# A nanobody interface on a betaproteobacterial RND transporter

The surface covered by this nanobody combines strands and loops, with aromatic and methionine side chains lying near polar and charged ones. It belongs to an RND transporter from unclassified Betaproteobacteria, and the sequence shown may be a single domain of that protein. All complex structures and binding effects here come from computation, not measurement.

Target: MTATIAAFAFLVLASGSIHGAEGEAHKGQGTVNRVDANAGKVNLTHGPISSLKWPGMTMDFAVKDKQGLAKLKAGQKVEFKVAEQGKGQYVITEIAPVK

Starting nanobody (VHH): QVQLVESGGGPVEAGGSLRLSCAASGRTLKDYVMAWFRQAPGKEREFLSVLHWEYGIRSIADSVKGRFTMSRDPAKITVYLQMNGLKPEDTAVYYCAANNGDRRTVNSYTEDFSDWGQGTQVTVSS

Modelled complex:
Amino acid sequence: MTATIAAFAFLVLASGSIHGAEGEAHKGQGTVNRVDANAGKVNLTHGPISSLKWPGMTMDFAVKDKQGLAKLKAGQKVEFKVAEQGKGQYVITEIAPVK
Amino acid sequence: QVQLVESGGGPVEAGGSLRLSCAASGRTLKDYVMAWFRQAPGKEREFLSVLHWEYGIRSIADSVKGRFTMSRDPAKITVYLQMNGLKPEDTAVYYCAANNGDRRTVNSYTEDFSDWGQGTQVTVSS
Repeated sequence: MTATIAAFAFLVLASGSIHGAEGEAHKGQGTVNRVDANAGKVNLTHGPISSLKWPGMTMDFAVKDKQGLAKLKAGQKVEFKVAEQGKGQYVITEIAPVK
Repeated sequence: QVQLVESGGGPVEAGGSLRLSCAASGRTLKDYVMAWFRQAPGKEREFLSVLHWEYGIRSIADSVKGRFTMSRDPAKITVYLQMNGLKPEDTAVYYCAANNGDRRTVNSYTEDFSDWGQGTQVTVSS
């Protein structure tokens, strides 16, 4: 039994953070209320995010990749990943429509 | 539903620092969102910073990022605005605001805040 353990180990290392010590990605879902593409921001009403122990909330998020906002509009259901970049400051690292 | 009292305003020279305080009373702040706004003469009220009391989620307006920092002290039921590198353009009445816990909204819109303090004047001399 020659398992490809090395590939699994690399996958585990890549799943935690994009940048920084506190940058673990947390999955969420919600509905877009407003997009400010120039500011790189989106307002979401999202469901609970259990990995952060957050309840459902409506809040503004900065988005790391502003190009991901181009396909979004008010009312759009989305899935996203959020990471803490500064103490208490959360940024969306991935966001996409849900069909 | 909460009473908010700002303090710590006053005259300050350009380049100086001030720390504003907002003491809250009346109800527990669990799920409350606290914010700082300011209003210069003849201008609309400007969002500065927001903090979710329980989860420590915070944001700050780009116009003051790097100079202003919002924080809280749970033991004193107080939020703070640390203001560094003050400029004459920072002259304004500074307001503390809160929305109640039932709304769970962490936004920058004045319409989302139901409780407001009376304000504290900050005057930055050139």

Residues are numbered sequentially along each chain, without an antibody scheme, and belong to the nanobody unless assigned to the target. Each candidate is compared with its parent, the best design up to that point.

## CDR3 along the target strand

Asp102 to Arg with Asn107 to Asp, both in CDR3, is predicted to be deleterious. Position 102 has no stable contact with either side chain. Asp107 retains the hydrogen bond to target Asn43 and also rests against target Asp60. Neighbouring carboxylates can repel, but the pairing leaves open which substitution is responsible.

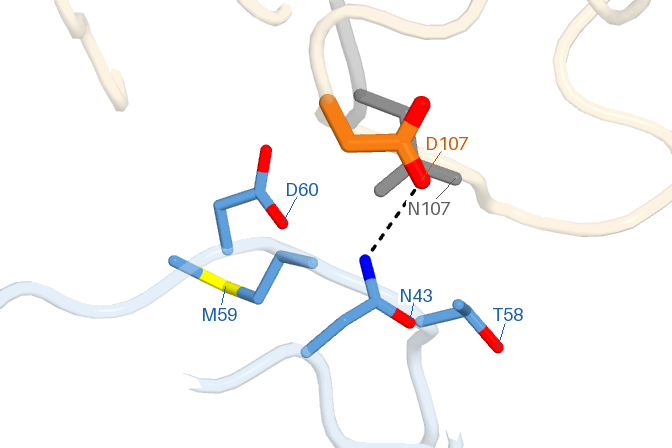
Asn107 to Asp near target Asn43 and Asp60, with the old side chain in gray, the new one in orange and target residues in blue. These views use one predicted model apiece and draw its polar contacts as dashes; the text counts only contacts that most of the models share.

Combining Arg104 to Gln with Asn107 to Asp is also predicted to be deleterious. Gln104 keeps the backbone hydrogen bond to target Thr58 and the contact with target Pro55, but loses target Met57. Asp107 gives up the hydrogen bond to target Asn43, and Ile57 in CDR2 parts from target Tyr90. The cost may come from this general loosening, and the starting design remains the parent.

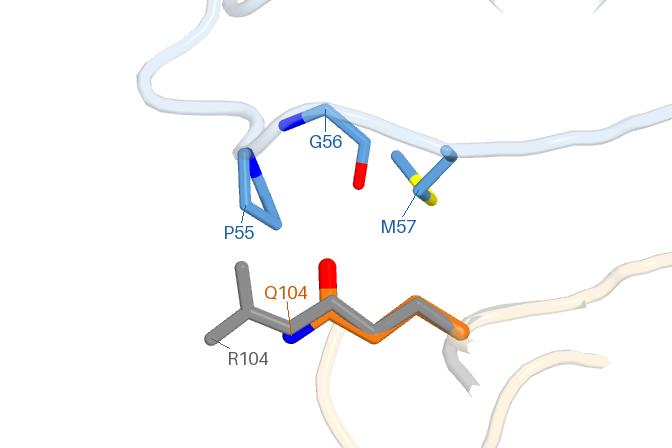
Arg104 to Gln beside target Pro55, Gly56 and Met57.

Trp53 to Leu in CDR2, together with Thr105 to Ile in CDR3, is predicted to be beneficial. Neither residue at 53 engages the target consistently, and Ile105 only grazes target Thr58, which threonine lay against. The contacts do not explain the gain. Both substitutions are carried forward.

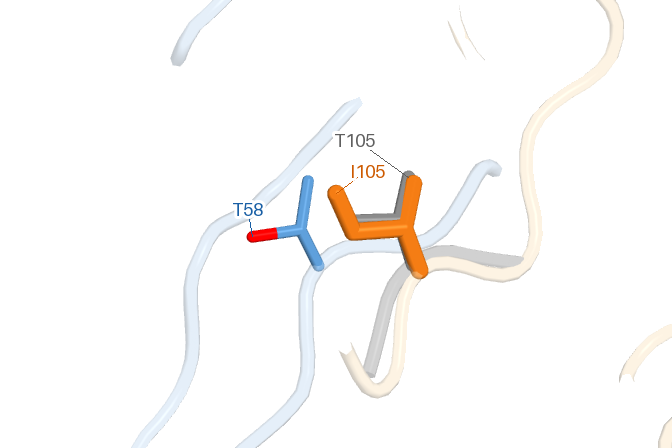
Thr105 to Ile next to target Thr58.

## The hydrophobic patch and its borders

Ile57 to Thr with Ser108 to Ala is predicted to be strongly deleterious. No reliable binding mode emerges for this candidate. In the parent, Ile57 nestles among target Trp54, Met57, Met59 and Tyr90, while Ser108 in CDR3 hydrogen-bonds to target Asp60 through both backbone and side chain. Threonine brings a hydroxyl to a nonpolar patch and alanine removes one from a polar site, so either could be responsible.

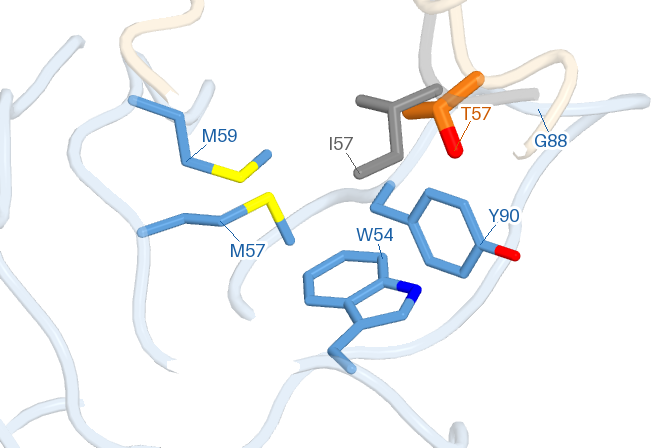
Ile57 to Thr, overlaid on the parent's pose, among target Trp54, Met57, Met59 and Tyr90.

A candidate carrying Lys30 to Gly in CDR1 and Arg104 to Gln is predicted to be beneficial. Position 30 has no lasting contact before or after. This time Gln104 keeps target Met57 and releases target Pro55, with the backbone bond to target Thr58 intact, and Tyr55 in CDR2 gains contact with target Met57. Arginine thus appears dispensable at 104, although glutamine alone cannot be credited. This candidate becomes the parent.

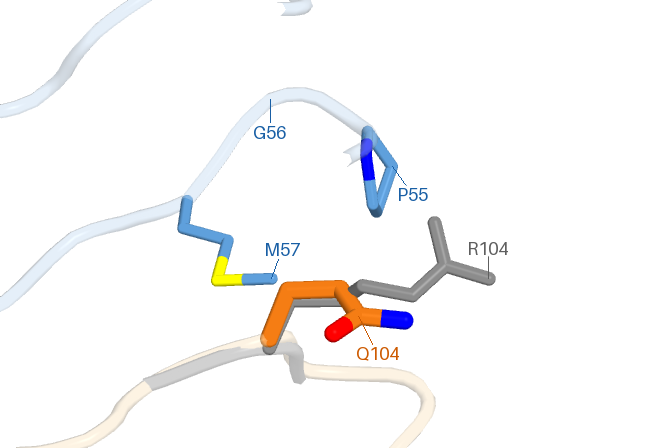
Arg104 to Gln with target Pro55, Gly56 and Met57.

For Arg58 to Gly in CDR2 with Ile105 to Leu, the predicted effect is strongly deleterious. Arg58 lies against target Gly88 and shares a backbone hydrogen bond with it, whereas glycine keeps only a faint contact. Tyr55 also separates from target Trp54 and Met57. Leu105 settles against target Thr58, so the likelier cause is that a flexible glycine unsettles CDR2.

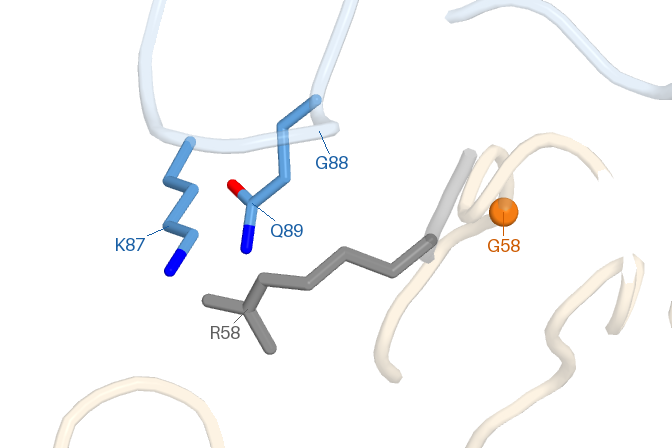
Arg58 to Gly facing target Lys87, Gly88 and Gln89.

Ile57 to Val plus Asn107 to Ala is predicted to be deleterious. Valine, one carbon shorter, still meets target Trp54, Met59 and Tyr90 but no longer reaches target Met57. Alanine cannot supply the side-chain hydrogen bond to target Asn43. A new contact between Ile105 and target Thr58 apparently fails to offset these losses.

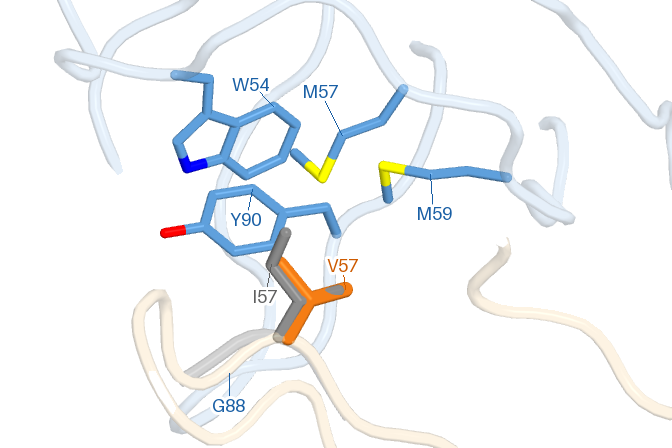
Ile57 to Val among target Trp54, Met57, Met59 and Tyr90.

Asn99 to Ile in CDR3, paired with Asn107 to Asp, is predicted to be beneficial. Position 99 has no persistent contact in either form, and Asp107 exchanges the hydrogen bond to target Asn43 for marginal contact with that residue and target Asp60. Elsewhere, Glu111 forms a salt bridge with target Arg34, Tyr109 loses its hydrogen bond to the same arginine, and Arg58 gains contact with target Gln89.

The benefit may come from these indirect adjustments. Asp107 also appeared in unfavorable candidates, so its effect seems to depend on the accompanying sequence. Both substitutions pass into the new parent.

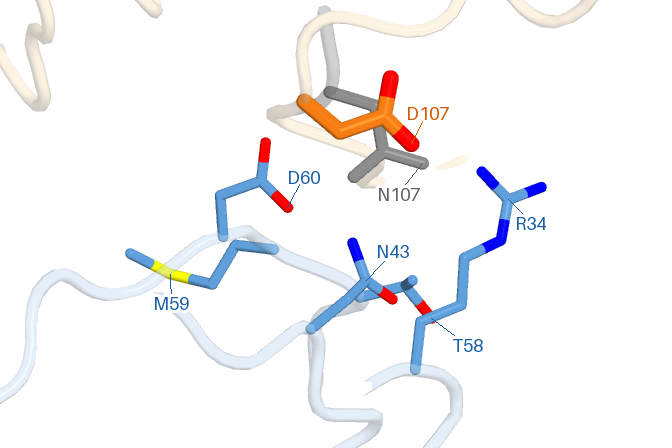
Asn107 to Asp near target Arg34, Asn43 and Asp60.

Ile57 to Met with Asp107 to Glu is predicted to be strongly deleterious. The complex cannot be modelled with confidence, so new contacts are unknown. Methionine is hydrophobic but unbranched and more flexible, and may fit the patch around target Trp54 less well than isoleucine. The longer glutamate could also bring its charge nearer target Asp60.

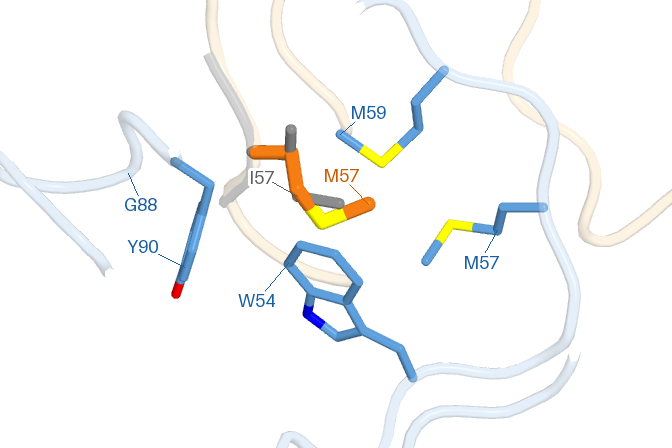
Ile57 to Met beside target Trp54, Met57, Met59 and Tyr90.

## The CDR3 flanks and the target's Gly88 loop

Asn100 to Ser with Asp112 to Ser is predicted to be neutral. Neither CDR3 position holds a regular contact before or after, which is consistent with their tolerating a small polar residue. Gln104 picks up target Pro55 without evident advantage, and the parent is retained.

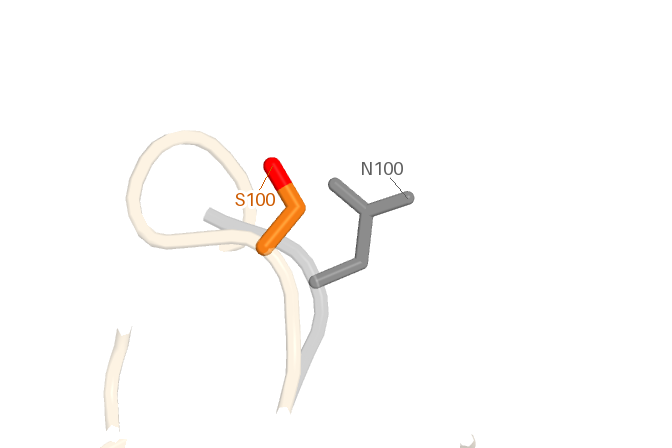
Asn100 to Ser, with no target residue near enough to be drawn.

Together, Arg58 to Leu and Ile105 to Leu are predicted to be strongly deleterious. The candidate has no dependable placement on the target. The parent's Arg58 sits close to the like charge of target Lys87, yet removing that charge brings no rescue here. Its fit along target Gly88 and Gln89 may matter more, though Leu105, also present in the Gly58 candidate, could contribute.

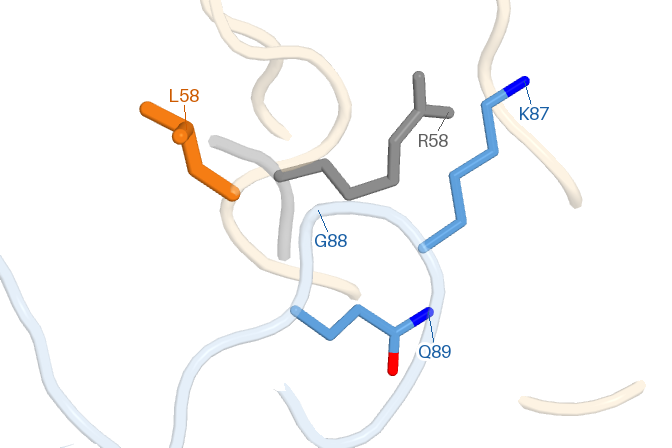
Arg58 to Leu, superposed on the parent's pose, near target Lys87, Gly88 and Gln89.

Arg58 to Tyr with Asp107 to Glu is likewise predicted to be strongly deleterious. Again the binding mode is unresolved. A rigid ring may be unable to follow the target's Gly88 loop as the long, flexible arginine does. However, Glu107 also accompanied Met57 in an unresolved complex, so tyrosine cannot be singled out.

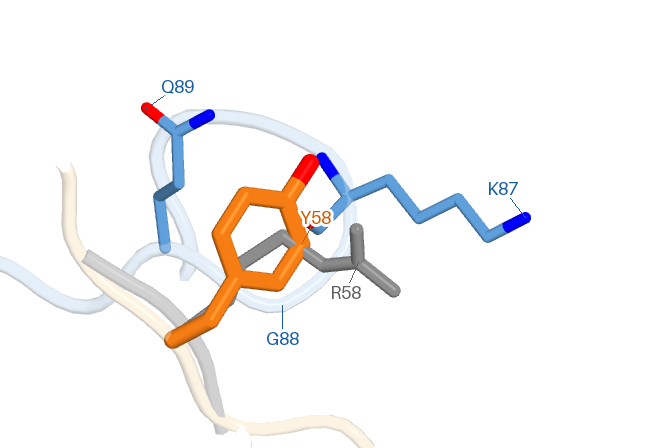
Arg58 to Tyr, placed on the parent's pose, near target Lys87, Gly88 and Gln89.

## Around target Asp60 and Arg34

The pairing of Gly56 to Ala in CDR2 and Ser108 to Phe is predicted to be strongly deleterious. Position 56 only brushes target Gly88 in either form. Phe108 leans on target Asp60 but loses the hydrogen bonds that serine made. The nanobody shifts, breaking the Glu111 salt bridge to target Arg34 and the Arg58 contact with target Gln89. A bulky nonpolar ring seems poorly suited to this carboxylate.

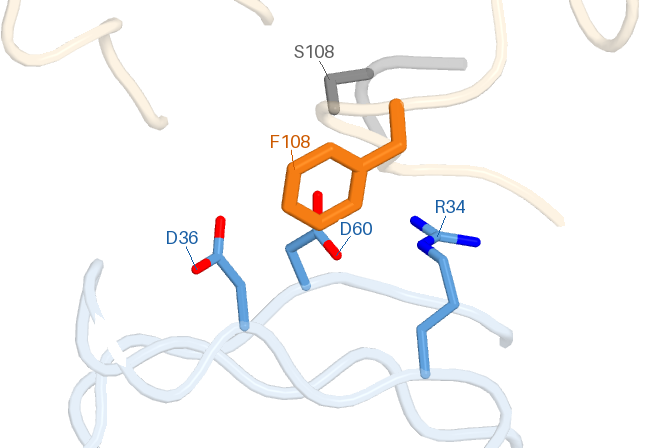
Ser108 to Phe near target Arg34, Asp36 and Asp60, with the parent overlaid on the new pose.

Gln104 to Tyr with Val106 to Ile is predicted to be deleterious. Tyr104 preserves the backbone bond to target Thr58 but loses target Met57. Val106 pairs through its backbone with target Thr58 and Asp60, as in a β-sheet, whereas Ile106 here merely skims target Asp60. Arg58 also loses target Gln89. The larger side chains may together disturb the strand pairing.

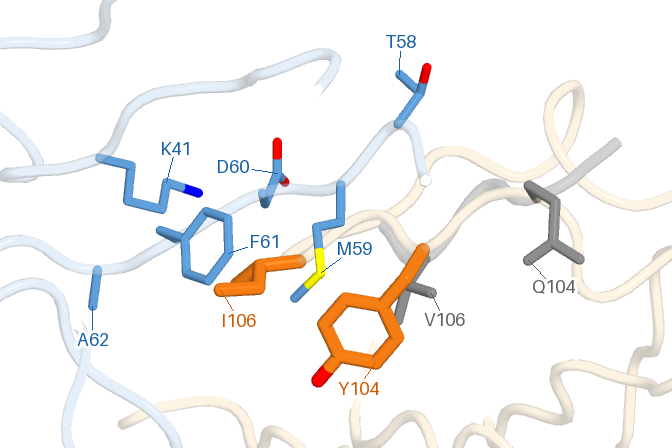
Val106 to Ile and Gln104 to Tyr near target Thr58, Met59 and Asp60, with the parent overlaid on the new pose.

Introducing Ile105 to Ser and Tyr109 to Asp is predicted to be deleterious. Position 105 stays marginal to target Thr58. Tyr109 lies against target Arg34, but aspartate scarcely reaches it, and the Glu111 salt bridge disappears. An aromatic face appears to serve this arginine better than an additional short acid.

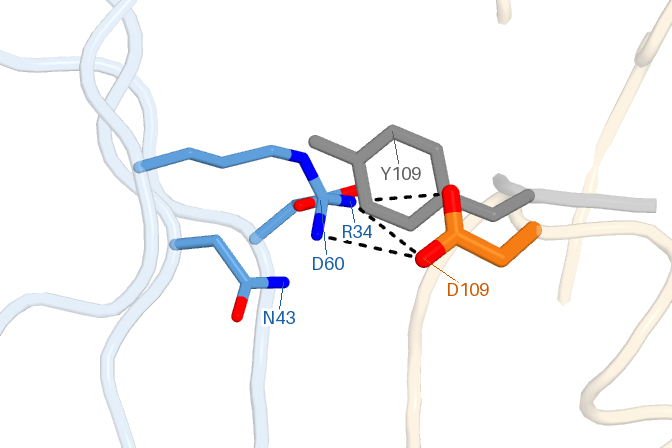
Tyr109 to Asp near target Arg34, Asn43 and Asp60.

Val106 to Ile with Ser108 to Lys is predicted to be deleterious. Here Ile106 maintains the backbone bonds to target Thr58 and Asp60 and touches target Met59, so isoleucine need not break the pairing. Lys108, despite its complementary charge, makes only glancing contact with target Asp60. Loss of serine's short-range hydrogen bonds is the more plausible cause.

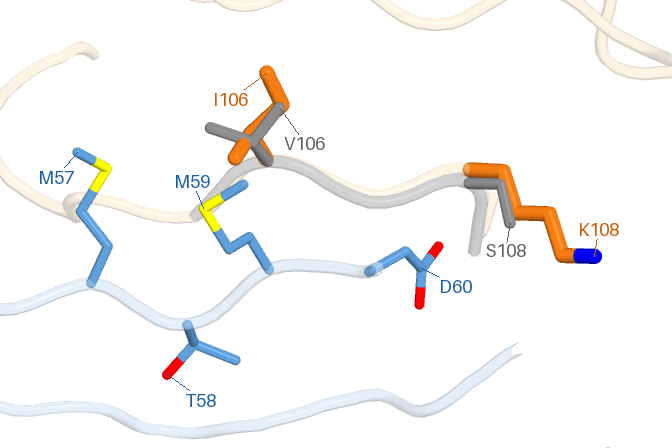
Val106 to Ile and Ser108 to Lys along target Met57, Thr58, Met59 and Asp60.

## The complex as a whole

The best design carries Lys30 to Gly, Trp53 to Leu, Asn99 to Ile, Arg104 to Gln, Thr105 to Ile and Asn107 to Asp. It is predicted to be a large improvement on the start, with a confidently modelled interface.

Final nanobody: QVQLVESGGGPVEAGGSLRLSCAASGRTLGDYVMAWFRQAPGKEREFLSVLHLEYGIRSIADSVKGRFTMSRDPAKITVYLQMNGLKPEDTAVYYCAAINGDRQIVDSYTEDFSDWGQGTQVTVSS

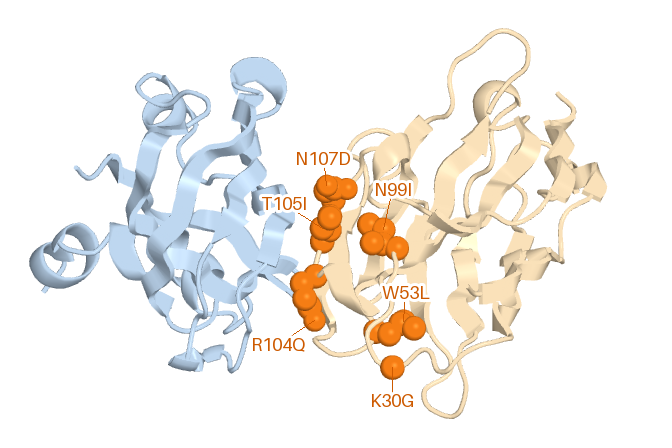
The whole final complex, with the target in pale blue, the nanobody in pale orange and side chains that differ from the start as orange spheres.

## What the target asks of a binder

In CDR2, the predictions favor an aromatic Tyr55 against target Trp54 and Pro55, a branched hydrophobic Ile57 spanning target Trp54, Met57, Met59 and Tyr90, and a long Arg58 following target Gly88 and Gln89. In CDR3, they favor backbone pairing of Gln104 and Val106 with the target strand from Thr58 to Asp60, and the small hydroxyl of Ser108 at target Asp60. Target Arg34 is met by the ring of Tyr109 and the carboxylate of Glu111.

They disfavor candidates that replace Ile57, Arg58 or Ser108, enlarge 104 and 106 together, or place glutamate at 107 or aspartate at 109. Opposite charge alone appears insufficient where it displaces a well-fitted side chain. Because substitutions came in pairs, these preferences are inferences. Every predicted gain preserved the central contacts and included a change at a position without stable target contact (30, 53 or 99), which suggests keeping the core and varying its surroundings.